Mutating a nanobody against a HEPN domain protein

A tyrosine on one of the target's helices, with a lysine beside it and a glutamate one turn away, gave this site a mix of aromatic surface and opposite charges. The target was a HEPN domain-containing protein from Weeksellaceae, and the binder was a nanobody (VHH), numbered here sequentially along its chain.

Target sequence: MAINNYEDKSDKTHASAVLLNKNNHYNSSIHCYYYSCFQLLKHFLIEVCNYTEQELNDKTKDKDSHNTIITLAKKYFIENGINSTTLFSCLMLVKKHRITADYKQKFVQKSEVEDVEKKTLYFINDIKKRL

Starting nanobody: EVQLVESGGGLVQPGGSLRLSCAASGRIGRRPDMGWYRQAPGKGRELVAGINGVRDTTGYADSVKGRFTISRDNAKNTLYLQMNSLRPEDTAVYYCAFEKRALGFNSPDAEFYWGQGTLVTVSS

A model of the two together, with the target as the first chain:
């Protein structure tokens, strides 16, 4: 039986983002902020929506795995009548900054990391309340 | 592997009562939607009563409101249907259903675990 470690991984990835931010490693900090959110979403799908890790792997095998995980999580909110527009707008903005941090030559600035940090905390706190 | 086992069906006179039980084994999630469906001979399967796992709200088909009560025992992973004031038109095979994605019974993306059913016959 697989143990669902994704909440613990998310917590540690978030702690790493904070340390990287403190040391002015902004691209890496944003990378870790985003992945802490993504790991928590996988935890949510497994614990709340009763997916197995194998089912999630199968659903993402030939697709954009990040967008697939996000879409699956959005279905929970939509089908249960929970307004989540702000919540997922925050996540998508964090994802956008992570793409810049990982794949563009532009260095992200401190103000962008501060915005990402705020949106990440909002997202994580809301998802954790629903665990 | 999740299994749902219904019990408590049988023959009862009009006006009588029965209590159906559905025991779930396996991993069913933290907040599954749970419900009872029934299927009378020659008819389609219809939702009788449901519990929304996320909102902790209950819903009933109009034909059973005031007579049937759905409840659950989370410690035992057991769903119940108390059926009072039974009528001949309540005669059906009753199925327990758990919606495994916590999306709700009406979601087009809902996925269900089903029991094998328990027969309720209401006859003189």
């Amino acid at each position: 039986m697989a143990i669902n470690n994704y909440e613990d991984k998310s917590d540690k990835t978030h702690a790493s983002a904070v340390l990287l931010n403190k040391n002015n490693h902004y691209n890496s900090s944003i990378h870790c902020y985003y992945y802490s959110c993504f790991q928590l979403l996988k935890h949510f799908l497994i614990e709340v929506c009763n997916y197995t890790e194998q089912e999630l792997n199968d659903k993402t095998k030939d697709k954009d795995s990040h967008n697939t995980i996000i879409t699956l999580a959005k279905k929970y909110f939509i089908e249960n009548g929970i307004n989540s527009t702000t919540l997922f707008s925050c996540l998508m903005l964090v994802k956008k900054h992570r793409i810049t941090a990982d794949y563009k030559q532009k260095f992200v600035q401190k103000s962008e990391v501060e915005d990402v940090e705020k949106k990440t905390l909002y997202f994580i706190n809301d998802i954790k309340k629903r665990l | 592997e999740v299994q749902l086992v219904e019990s408590g069906g049988g023959l009862v006179q009009p006006g009588g009562s029965l209590r159906l039980s559905c025991a779930a084994s396996g991993r069913i999630g933290r907040r599954p939607d749970m419900g009872w469906y029934r299927q009378a001979p020659g008819k389609g399967r219809e939702l009788v009563a449901g519990i929304n796992g996320v909102r902790d709200t209950t819903g009933y088909a109009d034909s059973v409101k005031g007579r049937f009560t759905i409840s659950r025992d989370n410690a035992k992973n057991t769903l119940y249907l108390q059926m009072n004031s039974l009528r001949p038109e309540d005669t059906a095979v009753y199925y327990c259903a758990f919606e495994k994605r916590a999306l709700g019974f009406n979601s087009p993306d809902a996925e269900f675990y089903w029991g094998q059913g328990t027969l309720v016959t209401v006859s003189s």

That tyrosine, Y76, lay between the binder's CDR2 and CDR3, while CDR1 reached the target's I46, E47 and the loop carrying N50 and Y51. Each candidate added one mutation to the best design so far and was compared with it. All structures and outcomes below were computed, with effects judged at the modelled interface, and none was measured.

Candidate 1. After L103→R, predicted binding to the target fell sharply. The binder's L103, in CDR3, had rested against the target's K75, Y76 and E79, and the arginine version could not be placed with confidence. Leucine suits an aromatic ring and the hydrocarbon stems of charged residues, a fit that a long, charged side chain probably spoiled.

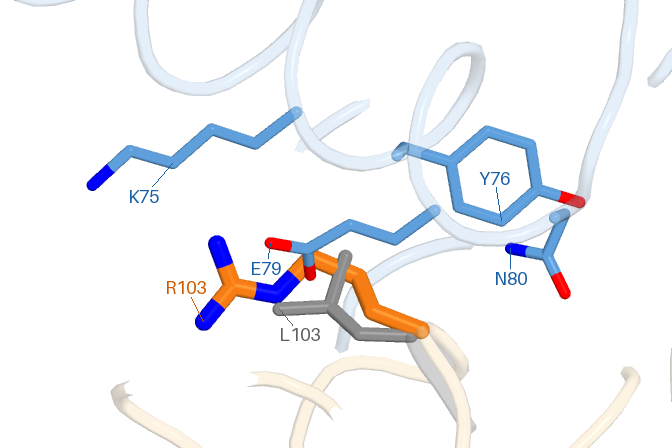
L103→R beside the target's K75, Y76, E79 and N80, with the old side chain gray, the new one orange and target residues blue. The close-ups each come from a single predicted structure, whose polar contacts are dashed; the description keeps to bonds found in a majority of the models.

Candidate 2. For R31→Y, computed binding was much lower. In the starting design, this CDR1 arginine only grazed R130 and L131 at the end of the target chain. The tyrosine version had no reliable pose, and such light contact did not explain so large a loss.

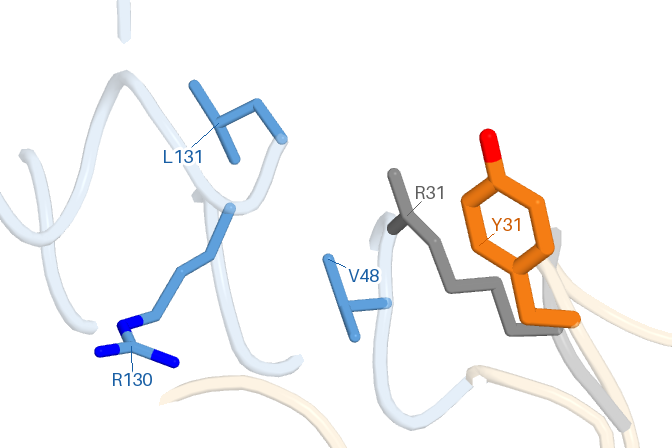
R31→Y laid onto the earlier design's pose, with the target's V48, R130 and L131.

Candidate 3. Given Y113→R, the model expected improved binding. The CDR3 tyrosine had brushed the target's N50, and the arginine made no lasting contact with the target. Any benefit was therefore probably indirect, perhaps through loop shape or charge. The mutation was carried forward, making this the best design so far.

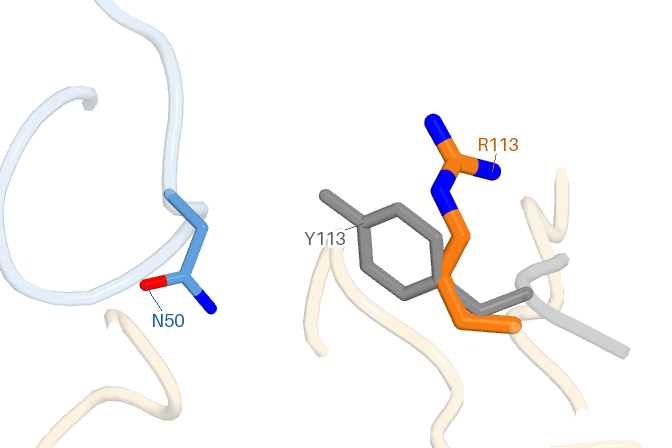
Y113→R with the target's N50.

Candidate 4. After R101→K, predicted binding was greatly reduced. The binder's R101, in CDR3, had hydrogen-bonded to the backbone of the target's C49 and N50, leaned on Y51 and formed a salt bridge with E55. With lysine, the pose became uncertain. Charge alone seemed insufficient, since lysine lacks the flat guanidinium group that lets arginine donate hydrogen bonds in several directions.

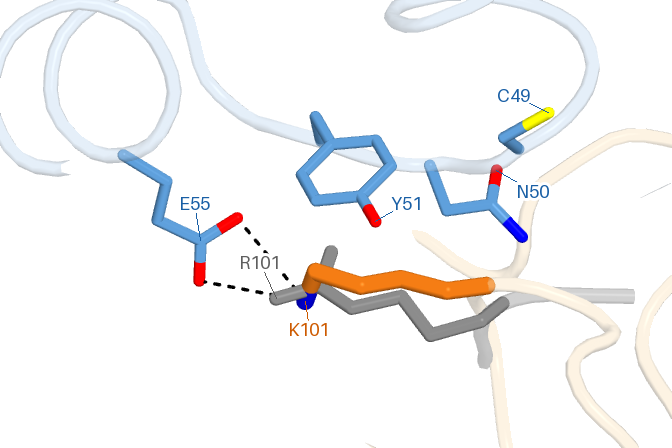
R101→K with the target's C49, N50, Y51 and E55.

Candidate 5. For L103→I, modelled binding was far lower. Isoleucine still met the target's Y76 and E79 but lost K75. In CDR1, the binder's R27 also lost its hydrogen bond to the Y51 backbone, and R31 lost those it had by then formed to the backbone of R130 and L131. Isoleucine branches closer to the main chain than leucine, so this position apparently depended on shape as well as hydrophobicity.

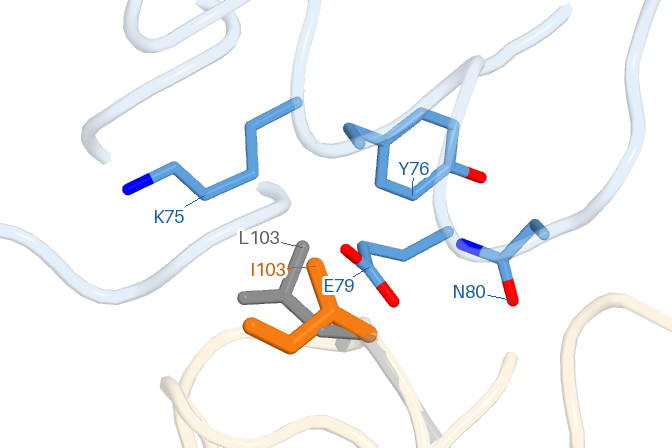
L103→I with the target's K75, Y76, E79 and N80.

Candidate 6. Given R27→Q, the model expected diminished binding. This CDR1 arginine had hydrogen-bonded to the backbone of the target's I46, N50 and Y51, whereas glutamine only skimmed M1 and N50. The binder's K100 gained contact with N50, but R31 lost its bond to L131. A shorter, neutral side chain was probably a poorer partner for those backbone carbonyls.

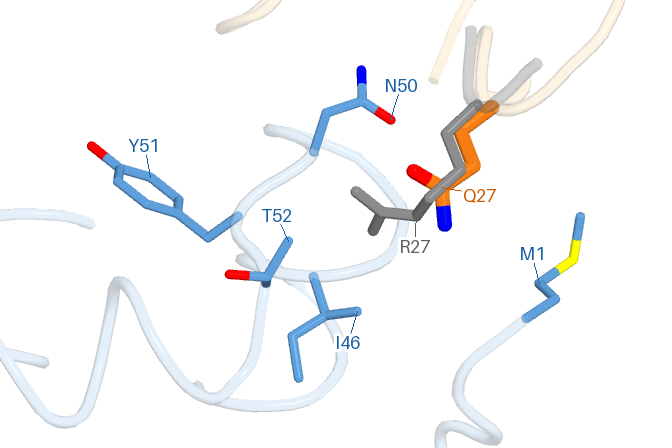
R27→Q with the target's M1, I46, N50, Y51 and T52.

Candidate 7. After I28→E, predicted binding dropped steeply. The CDR1 isoleucine had made only glancing contact with the target's N50, and the glutamate version found no dependable pose. The contacts offered little explanation, although replacing a hydrophobic residue with a charged one may have unsettled the loop.

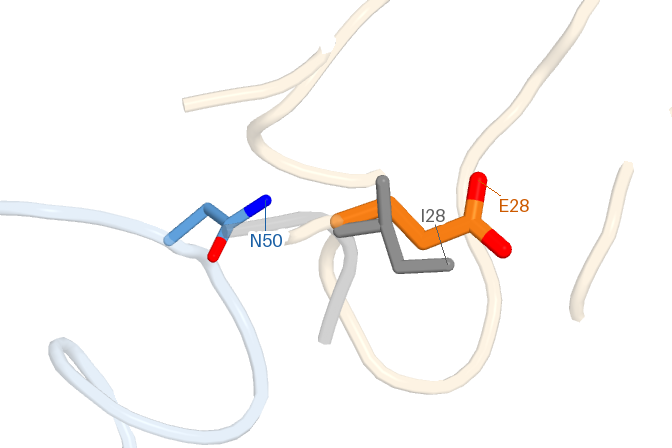
I28→E with the target's N50.

Candidate 8. For D33→N, computed binding was much higher. Neither side chain at this CDR1 position held a contact with the target. Elsewhere, the binder's R30 stopped packing against L131 and K100 lost a salt bridge to E55, so the contacts did not account for the gain. Removing a negative charge while keeping nearly the same shape may have helped the loops settle. This became the best design so far, carrying Y113→R + D33→N.

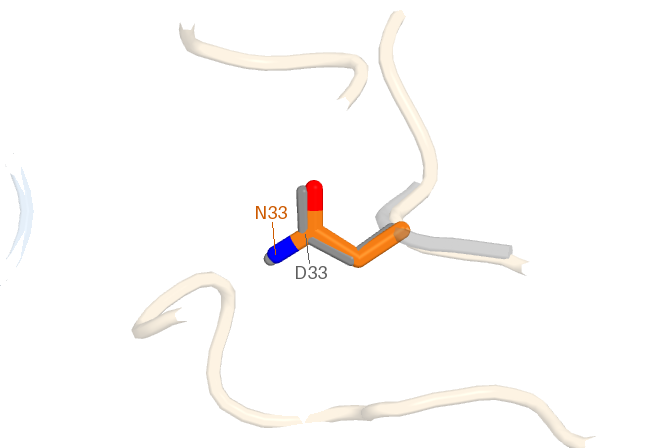
D33→N, with no target residue close enough to be drawn.

Candidate 9. Given A102→L, the model expected weaker binding. Like alanine, leucine at this CDR3 position touched the target's V48 and Y76 and kept a main-chain hydrogen bond to N80. However, the binder's S107 lost its hydrogen bond to E79. The extra bulk reached no new partner and may have nudged the loop out of place.

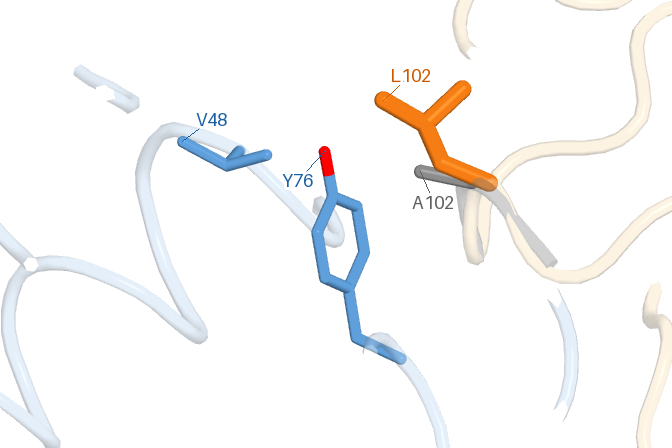
A102→L with the target's V48 and Y76.

Candidate 10. After K100→P, predicted binding was heavily reduced. The main chain of the binder's K100, in CDR3, had hydrogen-bonded to the target's N50, while proline merely rested against it. The binder's R30 lost its bond to L131, and new salt bridges from R30, E111 and R113 to the target's E47, K59 and E55, respectively, did not compensate. Proline lacks an amide hydrogen and restricts the backbone, either of which could have mattered.

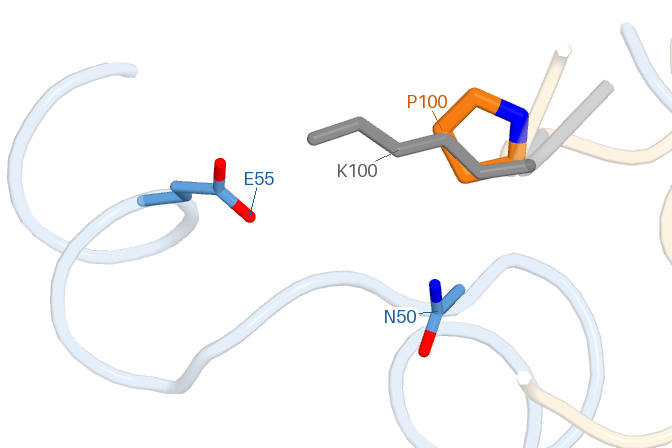
K100→P with the target's N50 and E55.

Candidate 11. For R101→N, modelled binding was far lower. Asparagine kept the hydrogen bond to the target's C49 backbone and the contact with Y51, but lost N50 and E55. The binder's K100 took over those partners, while R30 lost its bond to L131. Together with the lysine result, this suggested that position 101 needed arginine's combination of reach, charge and hydrogen-bond geometry.

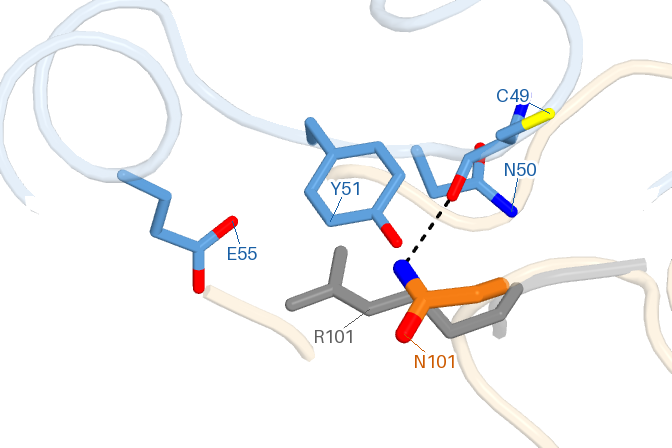
R101→N with the target's C49, N50, Y51 and E55.

Candidate 12. Given R30→S, the model expected essentially unaltered binding. The CDR1 arginine had hydrogen-bonded to the backbone of the target's L131, and serine made no persistent contact. That bond therefore appeared dispensable. With no clear gain, the best design so far kept R30.

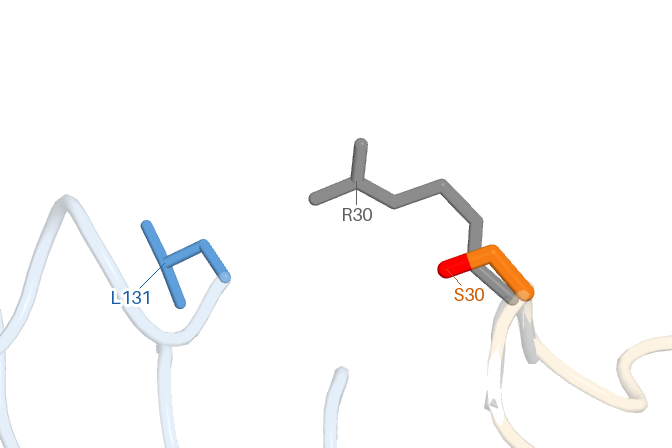
R30→S with the target's L131.

Candidate 13. After R30→D, predicted binding fell markedly. Aspartate gave up the same bond to the target's L131 and formed nothing in its place. Because serine had been tolerated, the negative charge was the likelier cause. It may have been repelled by the target's E47 or by the carboxylate ending the chain as modelled.

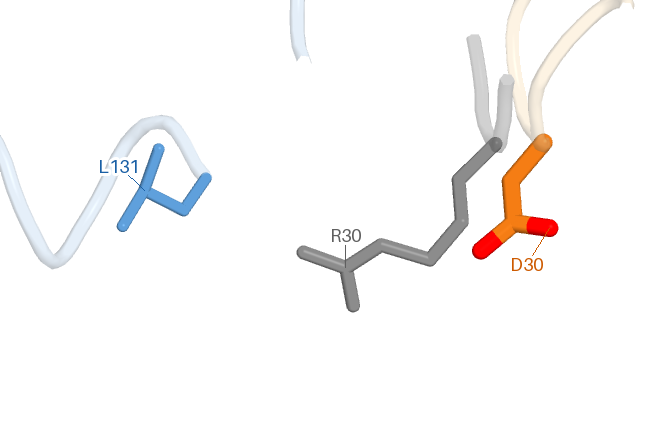
R30→D with the target's L131.

Candidate 14. For R31→F, computed binding was lower. The binder's arginine had been hydrogen-bonding to the backbone of the target's R130 and L131, whereas phenylalanine lay only loosely against V48, Y76 and R130. A regained salt bridge from the binder's K100 to E55 did not make up the difference. As tyrosine had also fared poorly, this chain end seemed to prefer a flexible, positive side chain to a ring.

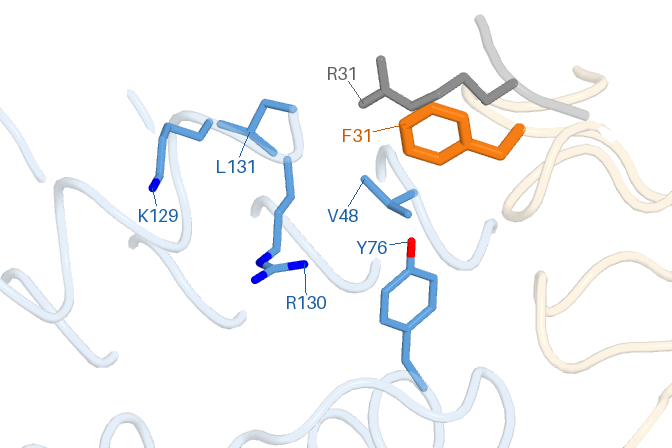
R31→F with the target's V48, Y76, K129, R130 and L131.

Candidate 15. Given R55→Y, the model expected about the same binding. The CDR2 arginine had lain against the target's N80. Tyrosine did likewise and added a hydrogen bond to its backbone, while the binder's K100 paired with E55. The position seemed to accept either large side chain, but the added contacts brought no clear benefit and R55 stayed.

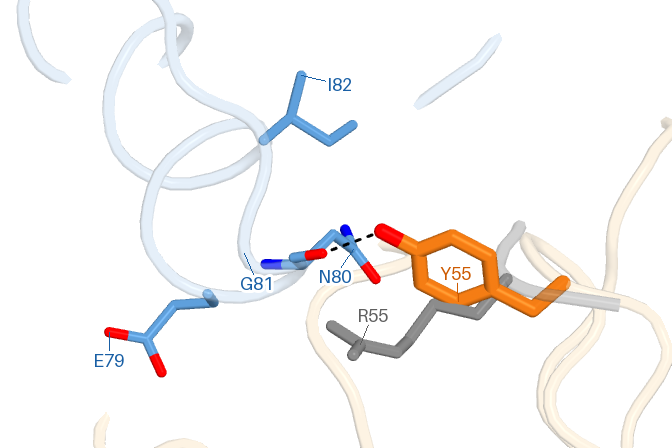
R55→Y with the target's E79, N80, G81 and I82.

Candidate 16. After K100→Y, predicted binding was greatly reduced. As with proline, packing against the target's N50 replaced the main-chain hydrogen bond. The binder's R27 gained contacts with N50, and R30 formed a backbone hydrogen bond with E47, without rescuing the design. Tyrosine has an amide hydrogen, so the shared problem was more likely altered loop geometry or the loss of lysine's charge.

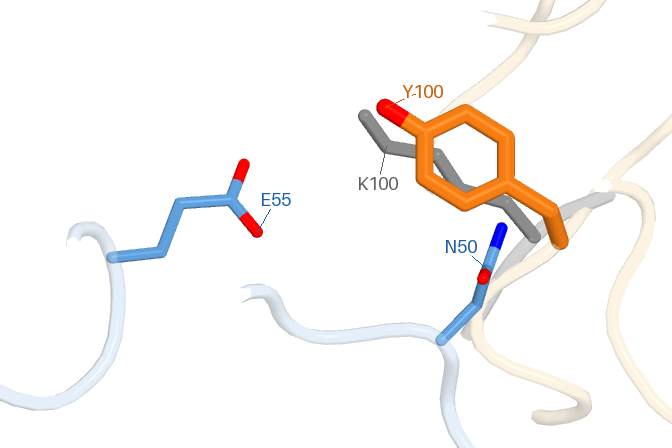
K100→Y with the target's N50 and E55.

Candidate 17. For R30→E, modelled binding was lower. Glutamate lost the hydrogen bond to the target's L131 and found no stable partner. This supported the inference that negative charge was unwelcome here. The penalty was milder than with aspartate, perhaps because the longer side chain could turn its charge away.

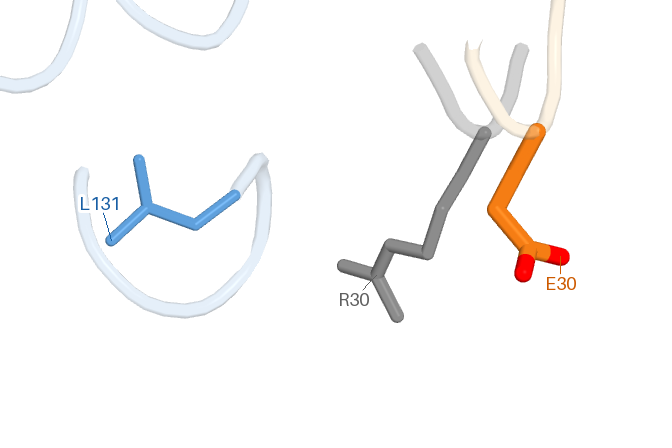
R30→E with the target's L131.

Candidate 18. Given S107→R, the model expected much weaker binding. The CDR3 serine had touched and hydrogen-bonded to the target's E79. Arginine kept the contact but lost the bond, and it brought a positive charge close to the target's K75. The binder's D109 also stopped packing against K75 and moved away from E79. Crowding and repulsion probably outweighed any attraction to the glutamate.

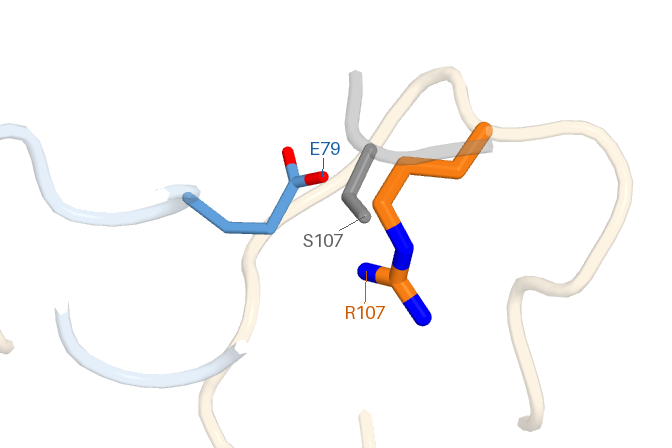
S107→R with the target's E79.

The best design overall was candidate 8, with Y113→R + D33→N. Its interface was modelled with confidence, and its predicted binding was far better than that of the start, although neither new side chain held a steady contact with the target.

Final nanobody: EVQLVESGGGLVQPGGSLRLSCAASGRIGRRPNMGWYRQAPGKGRELVAGINGVRDTTGYADSVKGRFTISRDNAKNTLYLQMNSLRPEDTAVYYCAFEKRALGFNSPDAEFRWGQGTLVTVSS

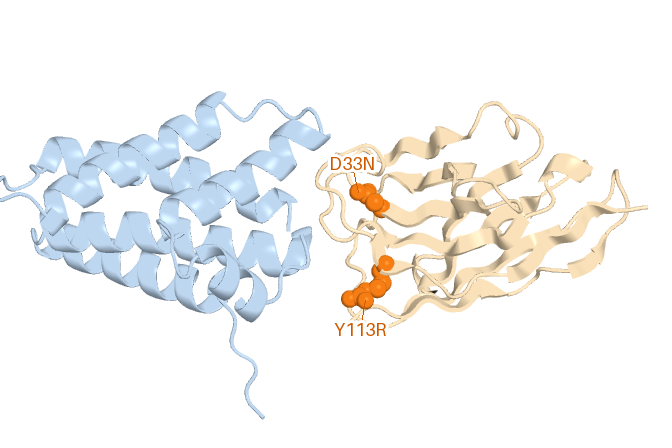
The whole final complex, with the target pale blue, the binder pale orange and the side chains that differ from the start as orange spheres.

On the target's loop from C49 to Y51, the predictions favored backbone recognition by arginine. The binder's R101 served that loop and reached E55, and neither lysine nor asparagine could replace it. Lysine at binder position 100 preserved a main-chain hydrogen bond to N50 that proline and tyrosine lost. In CDR1, arginine was preferred at 27, facing the target's I46 and E47, and at 31, facing the backbone of R130 and L131.

Along the target's helix from K75 to N80, the predictions favored a close fit: a small residue at binder position 102, leucine at 103 and serine at 107 to hydrogen-bond with E79. The binder's V54 and D109 also contacted this helix, though neither was varied. Positions 30 and 55 allowed some freedom, accepting serine and tyrosine respectively. The changes to avoid were acidic residues at 28 or 30, aromatic rings at 31 or 100, and extra bulk at 102 or 107. Just outside the interface, the predictions favored neutral asparagine at 33 and arginine at 113, for reasons the contacts left open.